The target is a YchJ-like middle NTF2-like domain-containing protein from Oceanospirillales.

Target sequence: MTAHMQCPCQSGLTYEDCCAPLLARQAFAGSPEALMRSRYVAYVNADIDYLRDTTAEQRRAAYDFEQLGEWARQSQWLSLKVHLSEQTGERGRVVFTARFKLDDGVHAHTEDSTFIQQDGRWYFFAGQECAEPKANIGRNDPCLCGSGRKYKKCCGAGG

Starting binder sequence: QDYIAEFTGLTDPEAQLGALEELEKRVGAEMRYQLRKLARMVRNMRSEEDAREFRRRFRRFLEILEARLGPERFEEVMRNVARALRRRFGIWQ

Co-folded model of the target and the binder:
């Protein structure tokens, strides 16, 4: 992965100006979205240590990082789309779709992910698979999470 | 209800594969990948050693799922899987 290439997280920035410093441990993510994008690139690189180190300690038992690494290595990562990114105090939320290819075809994974900030650093806390949002979700449309609440009062409100 | 013991105690390949298929409908992409690997182990099982290895890996999968969901949500999911198997095969319990 070269520093001047477009970042695989598809932020529109170069790798050196986006995820590279985070993956190299030269800087910490300034937002939940920045952390999520760096973790996506960690999947592209199958960087298990980065995934583990950026997962909240109390949640690490809910993941088998060797199995995550195998899945990451077997996947051809195609794209990332961030649908929603919110921060409320020391809590964050990002809804995104990652597309990847396995031996049986192309898969889309949409996840509603939560993040926490501890000692000034963001950590991944939990993720739940959900439906990919329609391109033009309105504030009064049903929320992405399937709660039945309006988008503006649920996912669109930061929570 | 000890769903982990119940599901890892299945010995019939059709029941094992059915359980894995129902779980695939209720988990995310990473865990579906793991379930497909477990299904491959069932289809390729040839010895008691293979059966012990499958049971060990399936137990770990269910333990991770429980840790991820929490005990109440895990129980709900597993109850729904068991119910679906009863409707589908008529052989559960």
């Amino acid at each position: 992965m070269t520093a001047h290439m477009q970042c695989p997280c598809q932020s529109g920035l170069t790798y050196e100006d986006c995820c590279a410093p985070l993956l190299a441990r030269q800087a910490f993510a300034g937002s939940p979205e920045a952390l999520m994008r760096s973790r996506y690139v960690a999947y592209v690189n199958a960087d298990i240590d980065y995934l583990r180190d950026t997962t909240a300690e109390q949640r690490r038992a809910a993941y088998d990082f060797e199995q995550l690494g195998e899945w990451a290595r077997q996947s051809q990562w195609l794209s990332l789309k961030v649908h929603l990114s919110e921060q409320t105090g020391e809590r964050g939320r990002v809804v995104f779709t990652a597309r990847f290819k396995l031996d049986d075809g192309v898969h889309a994974h949409t996840e509603d992910s939560t993040f926490i900030q501890q000692d000034g650093r963001w950590y991944f806390f939990a993720g739940q698979e959900c439906a990919e949002p329609k391109a033009n979700i309105g504030r009064n449309d049903p929320c992405l999470c399937g709660s039945g609440r309006k988008y503006k009062k649920c996912c669109g409100a930061g929570g | 209800q000890d769903y982990i013991a119940e599901f890892t105690g299945l010995t019939d390949p059709e029941a094992q594969l059915g359980a894995l298929e129902e779980l695939e409908k209720r988990v995310g992409a990473e865990m579906r990948y793991q379930l497909r690997k477990l299904a491959r182990m069932v289809r390729n099982m040839r010895s008691e050693e293979d059966a012990r290895e499958f049971r060990r890996r399936f137990r770990r999968f269910l333990e991770i799922l429980e840790a991820r969901l929490g005990p109440e949500r895990f129980e709900e999911v597993m109850r729904n899987v068991a119910r679906a198997l009863r409707r589908r095969f008529g052989i559960w319990q």

Every structure and every effect on binding described here is a computer prediction, with no measurement behind it.

The first trial changes Arg36 to Lys, in the binder's third helix, and predicted binding is essentially unchanged. The arginine forms a salt bridge with Asp104 in a target loop, whereas the lysine, with the same charge but a shorter reach, only grazes it. This bridge seems to matter little on its own. The starting binder remains the best design so far.

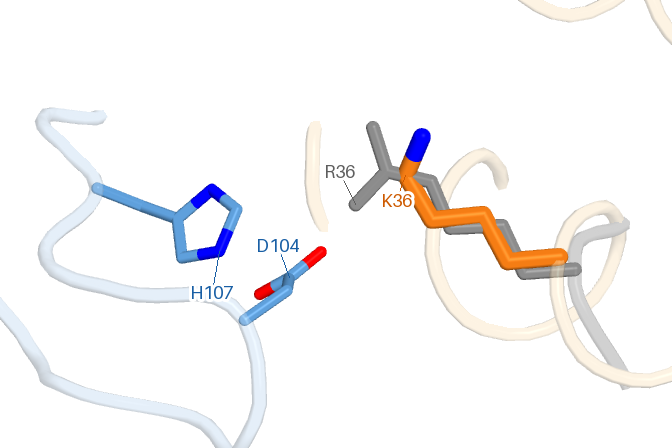
Arg36 to Lys beside the target's Asp104 and His107, with the old side chain in gray, the new one in orange and target residues in blue. Only one of the repeated predictions is pictured each time, with dashes for its possible hydrogen bonds; a bond that most other predictions lack is treated as absent in the text.

Mutating Gln34 to Glu, in the same helix, sharply reduces predicted binding. Both side chains rest against the target's Gln67, so the contacts do not explain the drop. Charge might: the target has acidic residues nearby at Asp64 and Glu70, which could repel the new carboxylate. Gln34 stays.

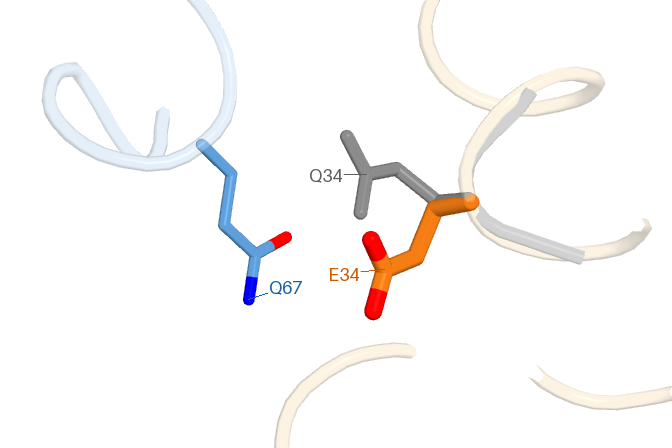
Gln34 to Glu, shown with the target's Gln67.

The next trial combines Glu30 to Pro, Tyr33 to Gly and Lys37 to Arg, and ranks far worse. The original residues line the third helix and face a target helix: Glu30 lies against Leu68 and Trp71, Tyr33 against Trp71 and Gln74 as well as the loop residue Leu102, and Lys37 pairs with Glu70. The variant cannot be placed reliably on the target. Losing the aromatic ring could be responsible, as could adding two residues that tend to destabilize helices.

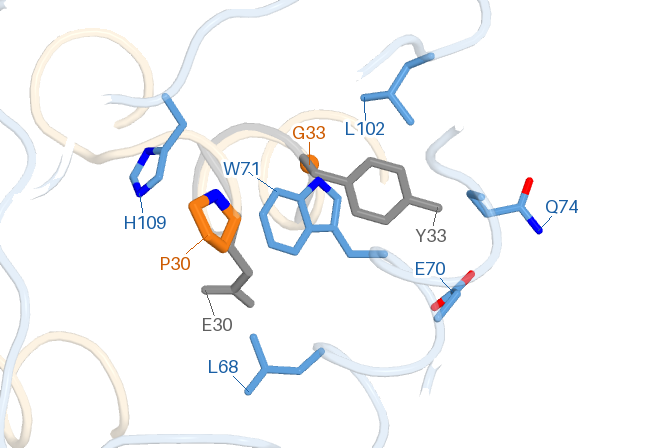
Tyr33 to Gly and Glu30 to Pro, overlaid on the earlier design's pose, with target residues including Leu68, Trp71, Gln74 and Leu102.

With Ala29 to Asn, predicted binding stays about the same. The binder's alanine touches Phe100 and His109 on the target's strands. Asparagine keeps those contacts and adds hydrogen bonds to the target's His109 and Glu129. These may only repay the cost of pulling a polar amide away from water, and the mutation is not kept.

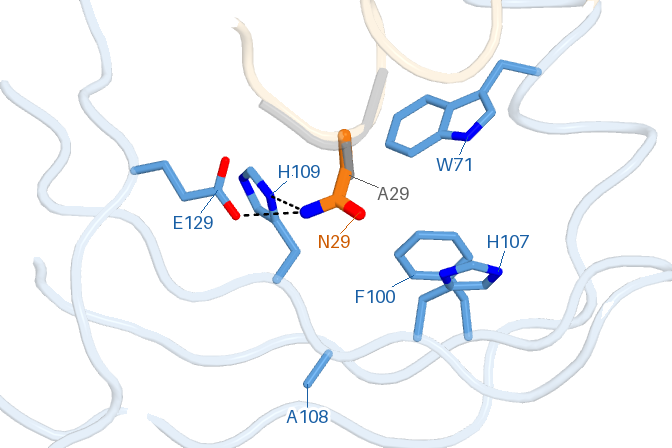
Ala29 to Asn among target residues including Phe100, His109 and Glu129.

Arg68 to Leu, in the binder's fourth helix, greatly reduces predicted binding. Arg68 makes a backbone hydrogen bond with the target's Arg59, donates a hydrogen bond to the backbone of Ala62, and lies against Ala62 and Tyr63. With leucine, no dependable binding arrangement emerges. Arginine's long, polar side chain probably anchors the binder where this target helix ends, a job that a short hydrocarbon cannot do.

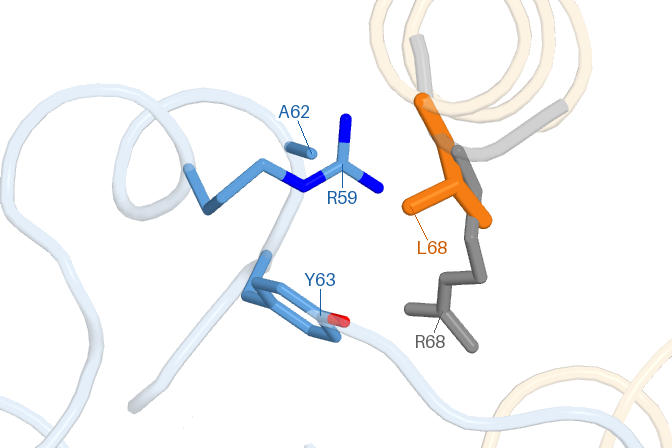
Arg68 to Leu with the target's Arg59, Ala62 and Tyr63.

A variant carrying Val27 to Ile, Glu30 to Val and Lys37 to Arg ranks much worse than the best design so far. Val27, in a binder loop, only brushes the target's Glu129, while Glu30 and Lys37 sit directly on the helix bearing Trp71 and Glu70. The variant's position on the target is uncertain. Valine's branched side chain may suit the binder's helix poorly, but the three effects cannot be separated.

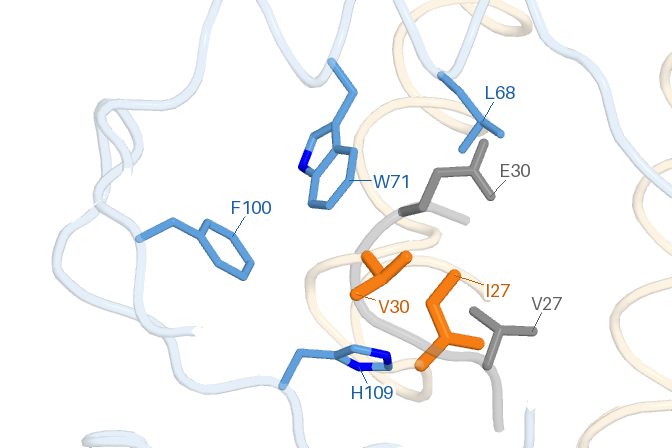
Glu30 to Val and Val27 to Ile near the target's Leu68, Trp71, Phe100 and His109.

Changing the binder's Ile64 to Tyr reduces predicted binding by a wide margin. From the fourth helix, isoleucine makes a compact nonpolar contact with the target's Ala62. Tyrosine leaves the complex without a convincing arrangement, perhaps because its long, rigid ring does not fit where the two proteins meet. Ile64 is retained.

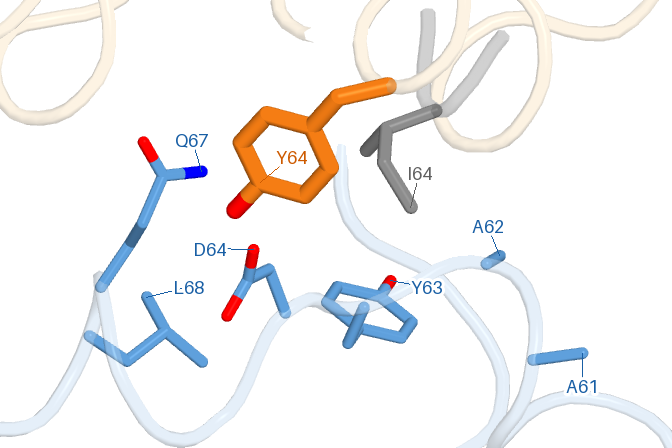
Ile64 to Tyr beside target residues including Ala62, Tyr63 and Asp64.

Together, Glu30 to Gln, Arg32 to Gln and Arg60 to Lys reduce predicted binding. Gln30 still lies against the target's Leu68 and Trp71, but two salt bridges disappear. Gln32 has no lasting contact where arginine paired with the target's Glu129, and Lys60 hardly reaches the target's Asp64. The binder's Ile64 also loses its contact with Ala62. The lost charge pairs are a plausible cause, although neither is tested alone.

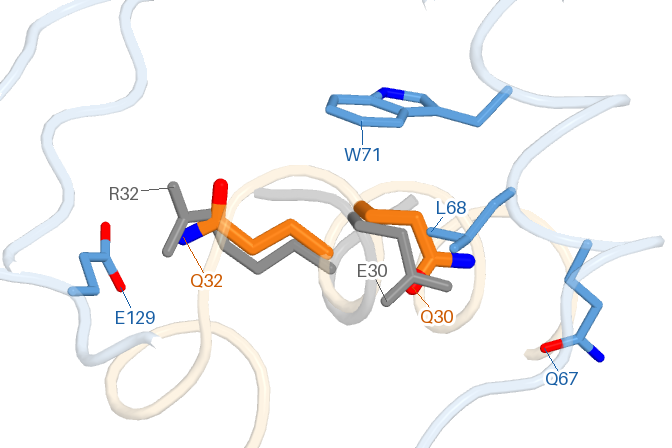
Glu30 to Gln and Arg32 to Gln with the target's Gln67, Leu68, Trp71 and Glu129.

The combination of Glu30 to Ser, Gln34 to Arg and Ala67 to Leu ranks far worse. It alters both contacting helices: Glu30 and Gln34 meet the target's Leu68, Trp71 and Gln67, while the binder's Ala67 meets Ala62. No trustworthy complex is predicted, so there are no new contacts to compare. Serine offers less surface to the tryptophan and the other two mutations add bulk, any of which might disturb the fit.

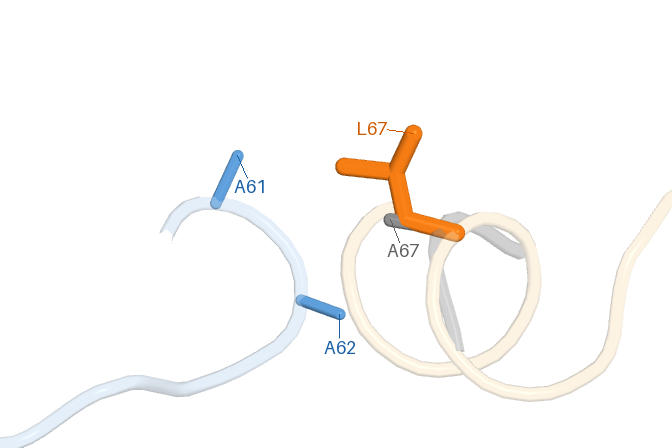
Ala67 to Leu opposite the target's Ala61 and Ala62.

Predicted binding is strongly reduced by Glu30 to Leu, Tyr33 to Leu and Lys37 to His, and the binder's placement becomes unclear. Leucines might seem natural partners for the target's Leu68, Trp71 and Leu102. However, leucine lacks the flat ring of Tyr33, and the mostly neutral histidine is a poor substitute for lysine opposite the target's Glu70. Simply making this face more hydrophobic does not appear to be enough.

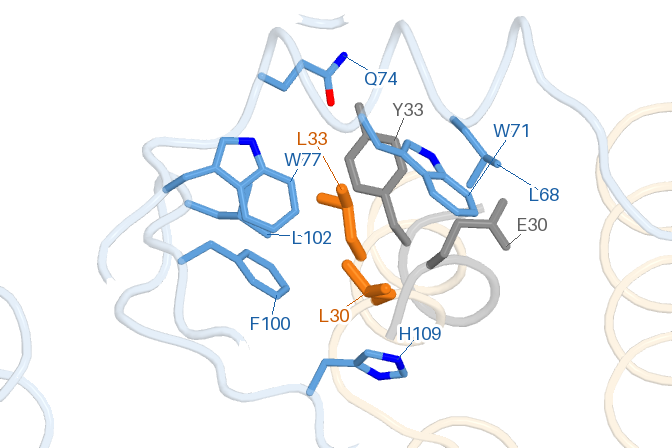
Tyr33 to Leu and Glu30 to Leu with target residues including Leu68, Trp71, Gln74 and Leu102.

Ala29 to Pro improves predicted binding. Proline preserves alanine's contacts with the target's Phe100 and His109 and also reaches Trp71. Its ring is well suited to lying against aromatic side chains, and at the very start of a helix its rigid backbone is easily accommodated. Since asparagine's hydrogen bonds brought no gain here, shape and nonpolar contact seem to count for more. This becomes the best design so far, and Pro29 is carried forward.

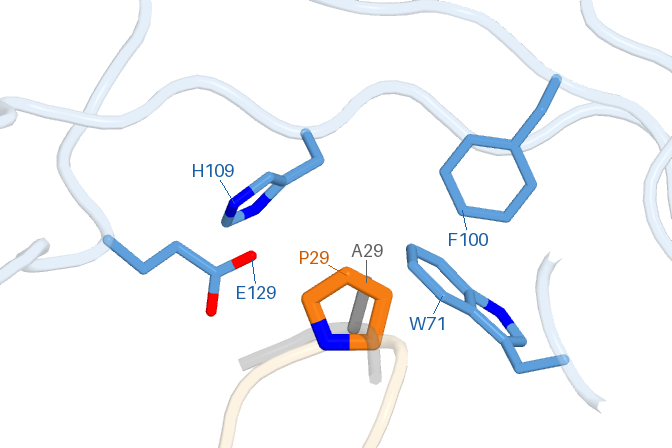
Ala29 to Pro with the target's Trp71, Phe100, His109 and Glu129.

On this new background, Tyr33 to Arg, Arg36 to Asn and Arg68 to Leu rank much worse. Beforehand, Tyr33 touches the target's Glu70, Trp71 and Gln74, Arg36 pairs with Asp104, and Arg68 hydrogen-bonds to Arg59 and Ala62. Afterward, the binder has no well-defined position. Leu68 was already very damaging by itself in the starting binder, so it could account for this result without the other two.

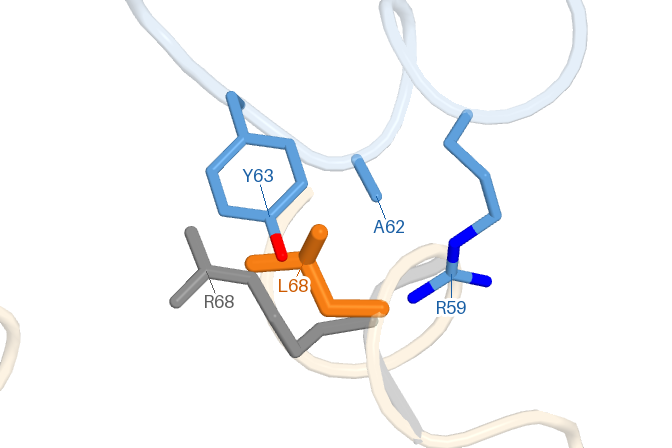
Arg68 to Leu, overlaid on the earlier design's pose, with the target's Arg59, Ala62 and Tyr63.

The trial with Gly28 to Tyr, Arg32 to His and Tyr33 to Asn shows a large reduction in predicted binding and gives no reliable complex. Gly28, in the loop before the third helix, makes only slight contact with the target's Glu129, the salt-bridge partner of Arg32. A tyrosine could strain that loop, histidine is unlikely to maintain the bridge, and asparagine would cover less of the target's Trp71 than Tyr33 does. Which matters most is unresolved.

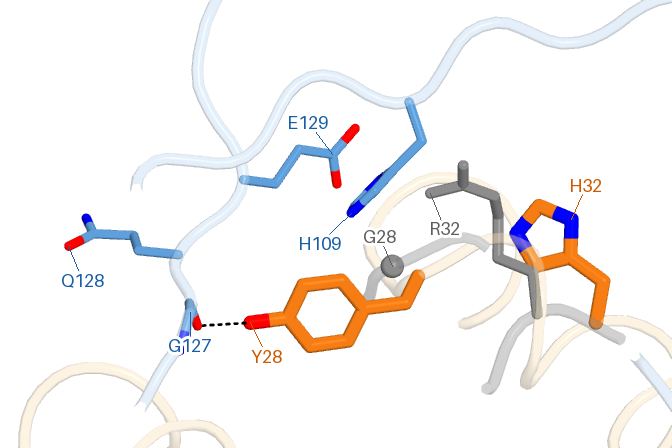
Gly28 to Tyr and Arg32 to His near the target's His109, Gly127, Gln128 and Glu129.

Mutating the binder's Ala67 to Ile leaves predicted binding about unchanged. The larger side chain keeps the contact with the target's Ala62 and extends to Ala61. There seems to be room here but little to gain, which also cautions against blaming Leu67 for the earlier triple mutant's result. The best design so far keeps its alanine.

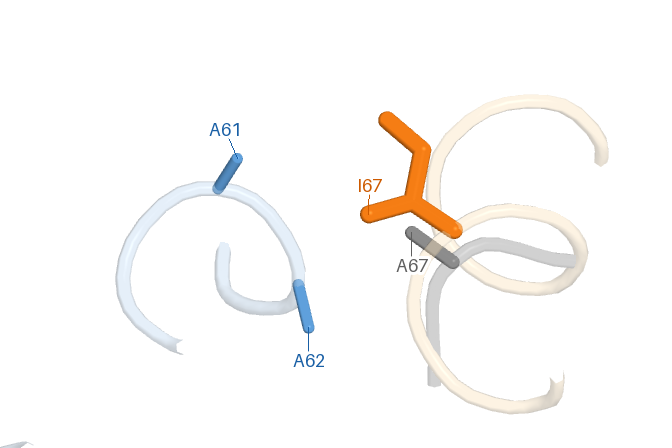
Ala67 to Ile against the target's Ala61 and Ala62.

Next come Gln34 to Lys, Ile64 to Ala and Arg73 to Glu, which together rank far worse. Lys34 stays against the target's Gln67 and gains a salt bridge with Asp64. However, the binder's Ala64 scarcely touches the target's Ala62, and its Ala67 loses contact with that residue too. In the fifth helix, Glu73 gives up arginine's faint contact with the target's Gln128. Looser packing around Ala62 may outweigh the new bridge, though no mutation is isolated.

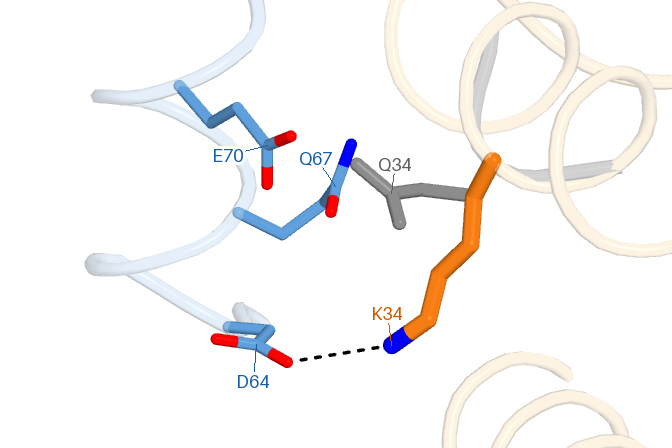
Gln34 to Lys with the target's Asp64, Gln67 and Glu70.

Glu30 to Tyr, Tyr33 to Arg and Arg68 to Lys cut predicted binding sharply, leaving the binder's orientation in doubt. The first two remodel the surface that lies against the target's Trp71, adding a ring at one position and removing one at another. Lys68 keeps the positive charge but lacks arginine's broad hydrogen-bonding tip, so it may hold the backbone of the target's Ala62 less well. Either region could be the source of the loss.

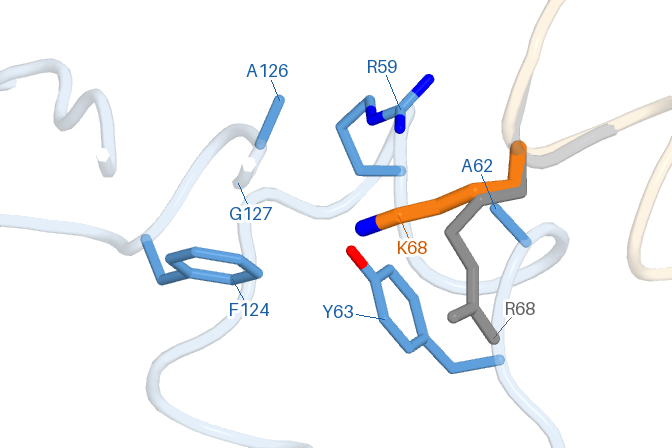
Arg68 to Lys, overlaid on the earlier design's pose, with target residues including Arg59, Ala62 and Tyr63.

With Glu30 to Asp, Gln34 to Ala and Arg57 to Met, predicted binding is improved. Asp30 still touches the target's Leu68 and Trp71, and Ala34 still touches Gln67. Position 57, in the binder's fourth helix, makes no consistent target contact before or after. These contacts do not explain the gain, though shorter side chains might let the third helix settle more snugly. In keeping with that idea, Tyr33 now also reaches the target's Gln67 and Leu102. All three mutations enter the best design so far, with no way to credit just one.

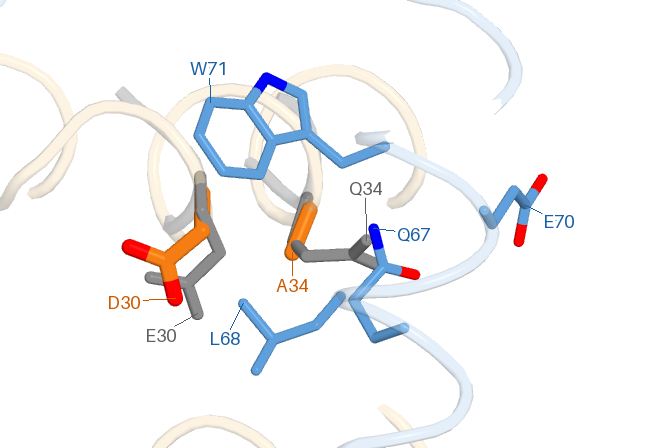
Glu30 to Asp and Gln34 to Ala beside the target's Gln67, Leu68, Glu70 and Trp71.

Adding Tyr33 to Phe, Arg60 to Glu and Arg68 to His produces a design that ranks far worse and has no clear placement on the target. Phenylalanine keeps the ring that lay against the target's Trp71 but drops its hydroxyl. Glu60 puts a negative charge where arginine paired with the target's Asp64, and His68 is probably too short to reproduce the hydrogen bond to Ala62. With those two changes present, the trial cannot tell us whether the hydroxyl matters.

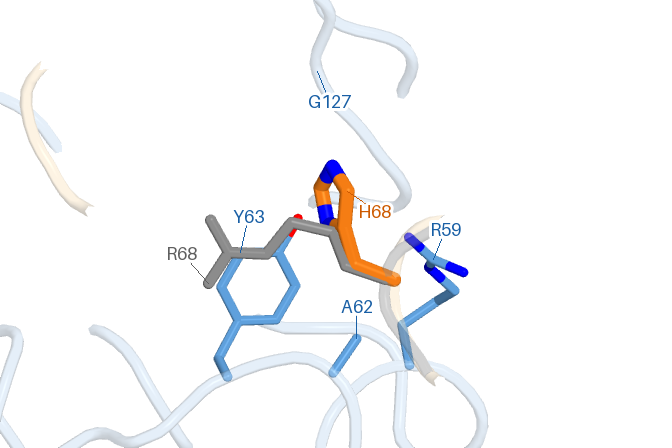
Arg68 to His, overlaid on the earlier design's pose, with the target's Arg59, Ala62, Tyr63 and Gly127.

The best design overall carries Ala29 to Pro, Glu30 to Asp, Gln34 to Ala and Arg57 to Met. It ranks far better than the starting binder, and its interface is predicted with confidence.

Final binder sequence: QDYIAEFTGLTDPEAQLGALEELEKRVGPDMRYALRKLARMVRNMRSEEDAREFRRMFRRFLEILEARLGPERFEEVMRNVARALRRRFGIWQ

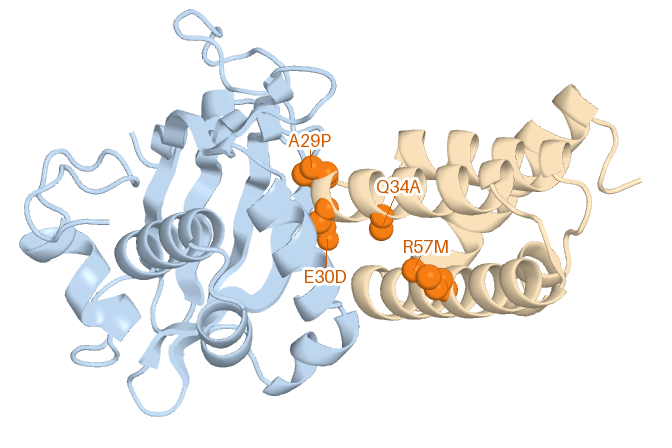
The final complex, with the target in pale blue, the binder in pale orange and the side chains that differ from the start as orange spheres.

For this target, the predictions favor a binder that holds two patches. The first centers on the target's Trp71, flanked by Phe100, His109 and Leu68. Here the binder does best with a compact, nonpolar proline at position 29 and an aromatic tyrosine at 33, although Tyr33 is only ever replaced alongside other mutations. Short side chains at 30 and 34, Asp and Ala, are favored as part of a set with Met57.

The second patch surrounds the target's Ala62 and Tyr63. It favors arginine at binder position 68, hydrogen-bonded to the target's backbone, and a medium-sized nonpolar residue such as isoleucine at 64. Position 67 accepts either Ala or Ile. Around these patches, the binder's Arg32, Arg36, Lys37 and Arg60 pair with the target's Glu129, Asp104, Glu70 and Asp64, respectively, with lysine serving about equally well at 36.

The clearest things to avoid, each strongly reducing predicted binding on its own, are glutamate at binder position 34, tyrosine at 64 and leucine at 68. Extra hydrogen bonds or salt bridges do not guarantee a better rank, and the predictions favor preserving a close fit at both patches.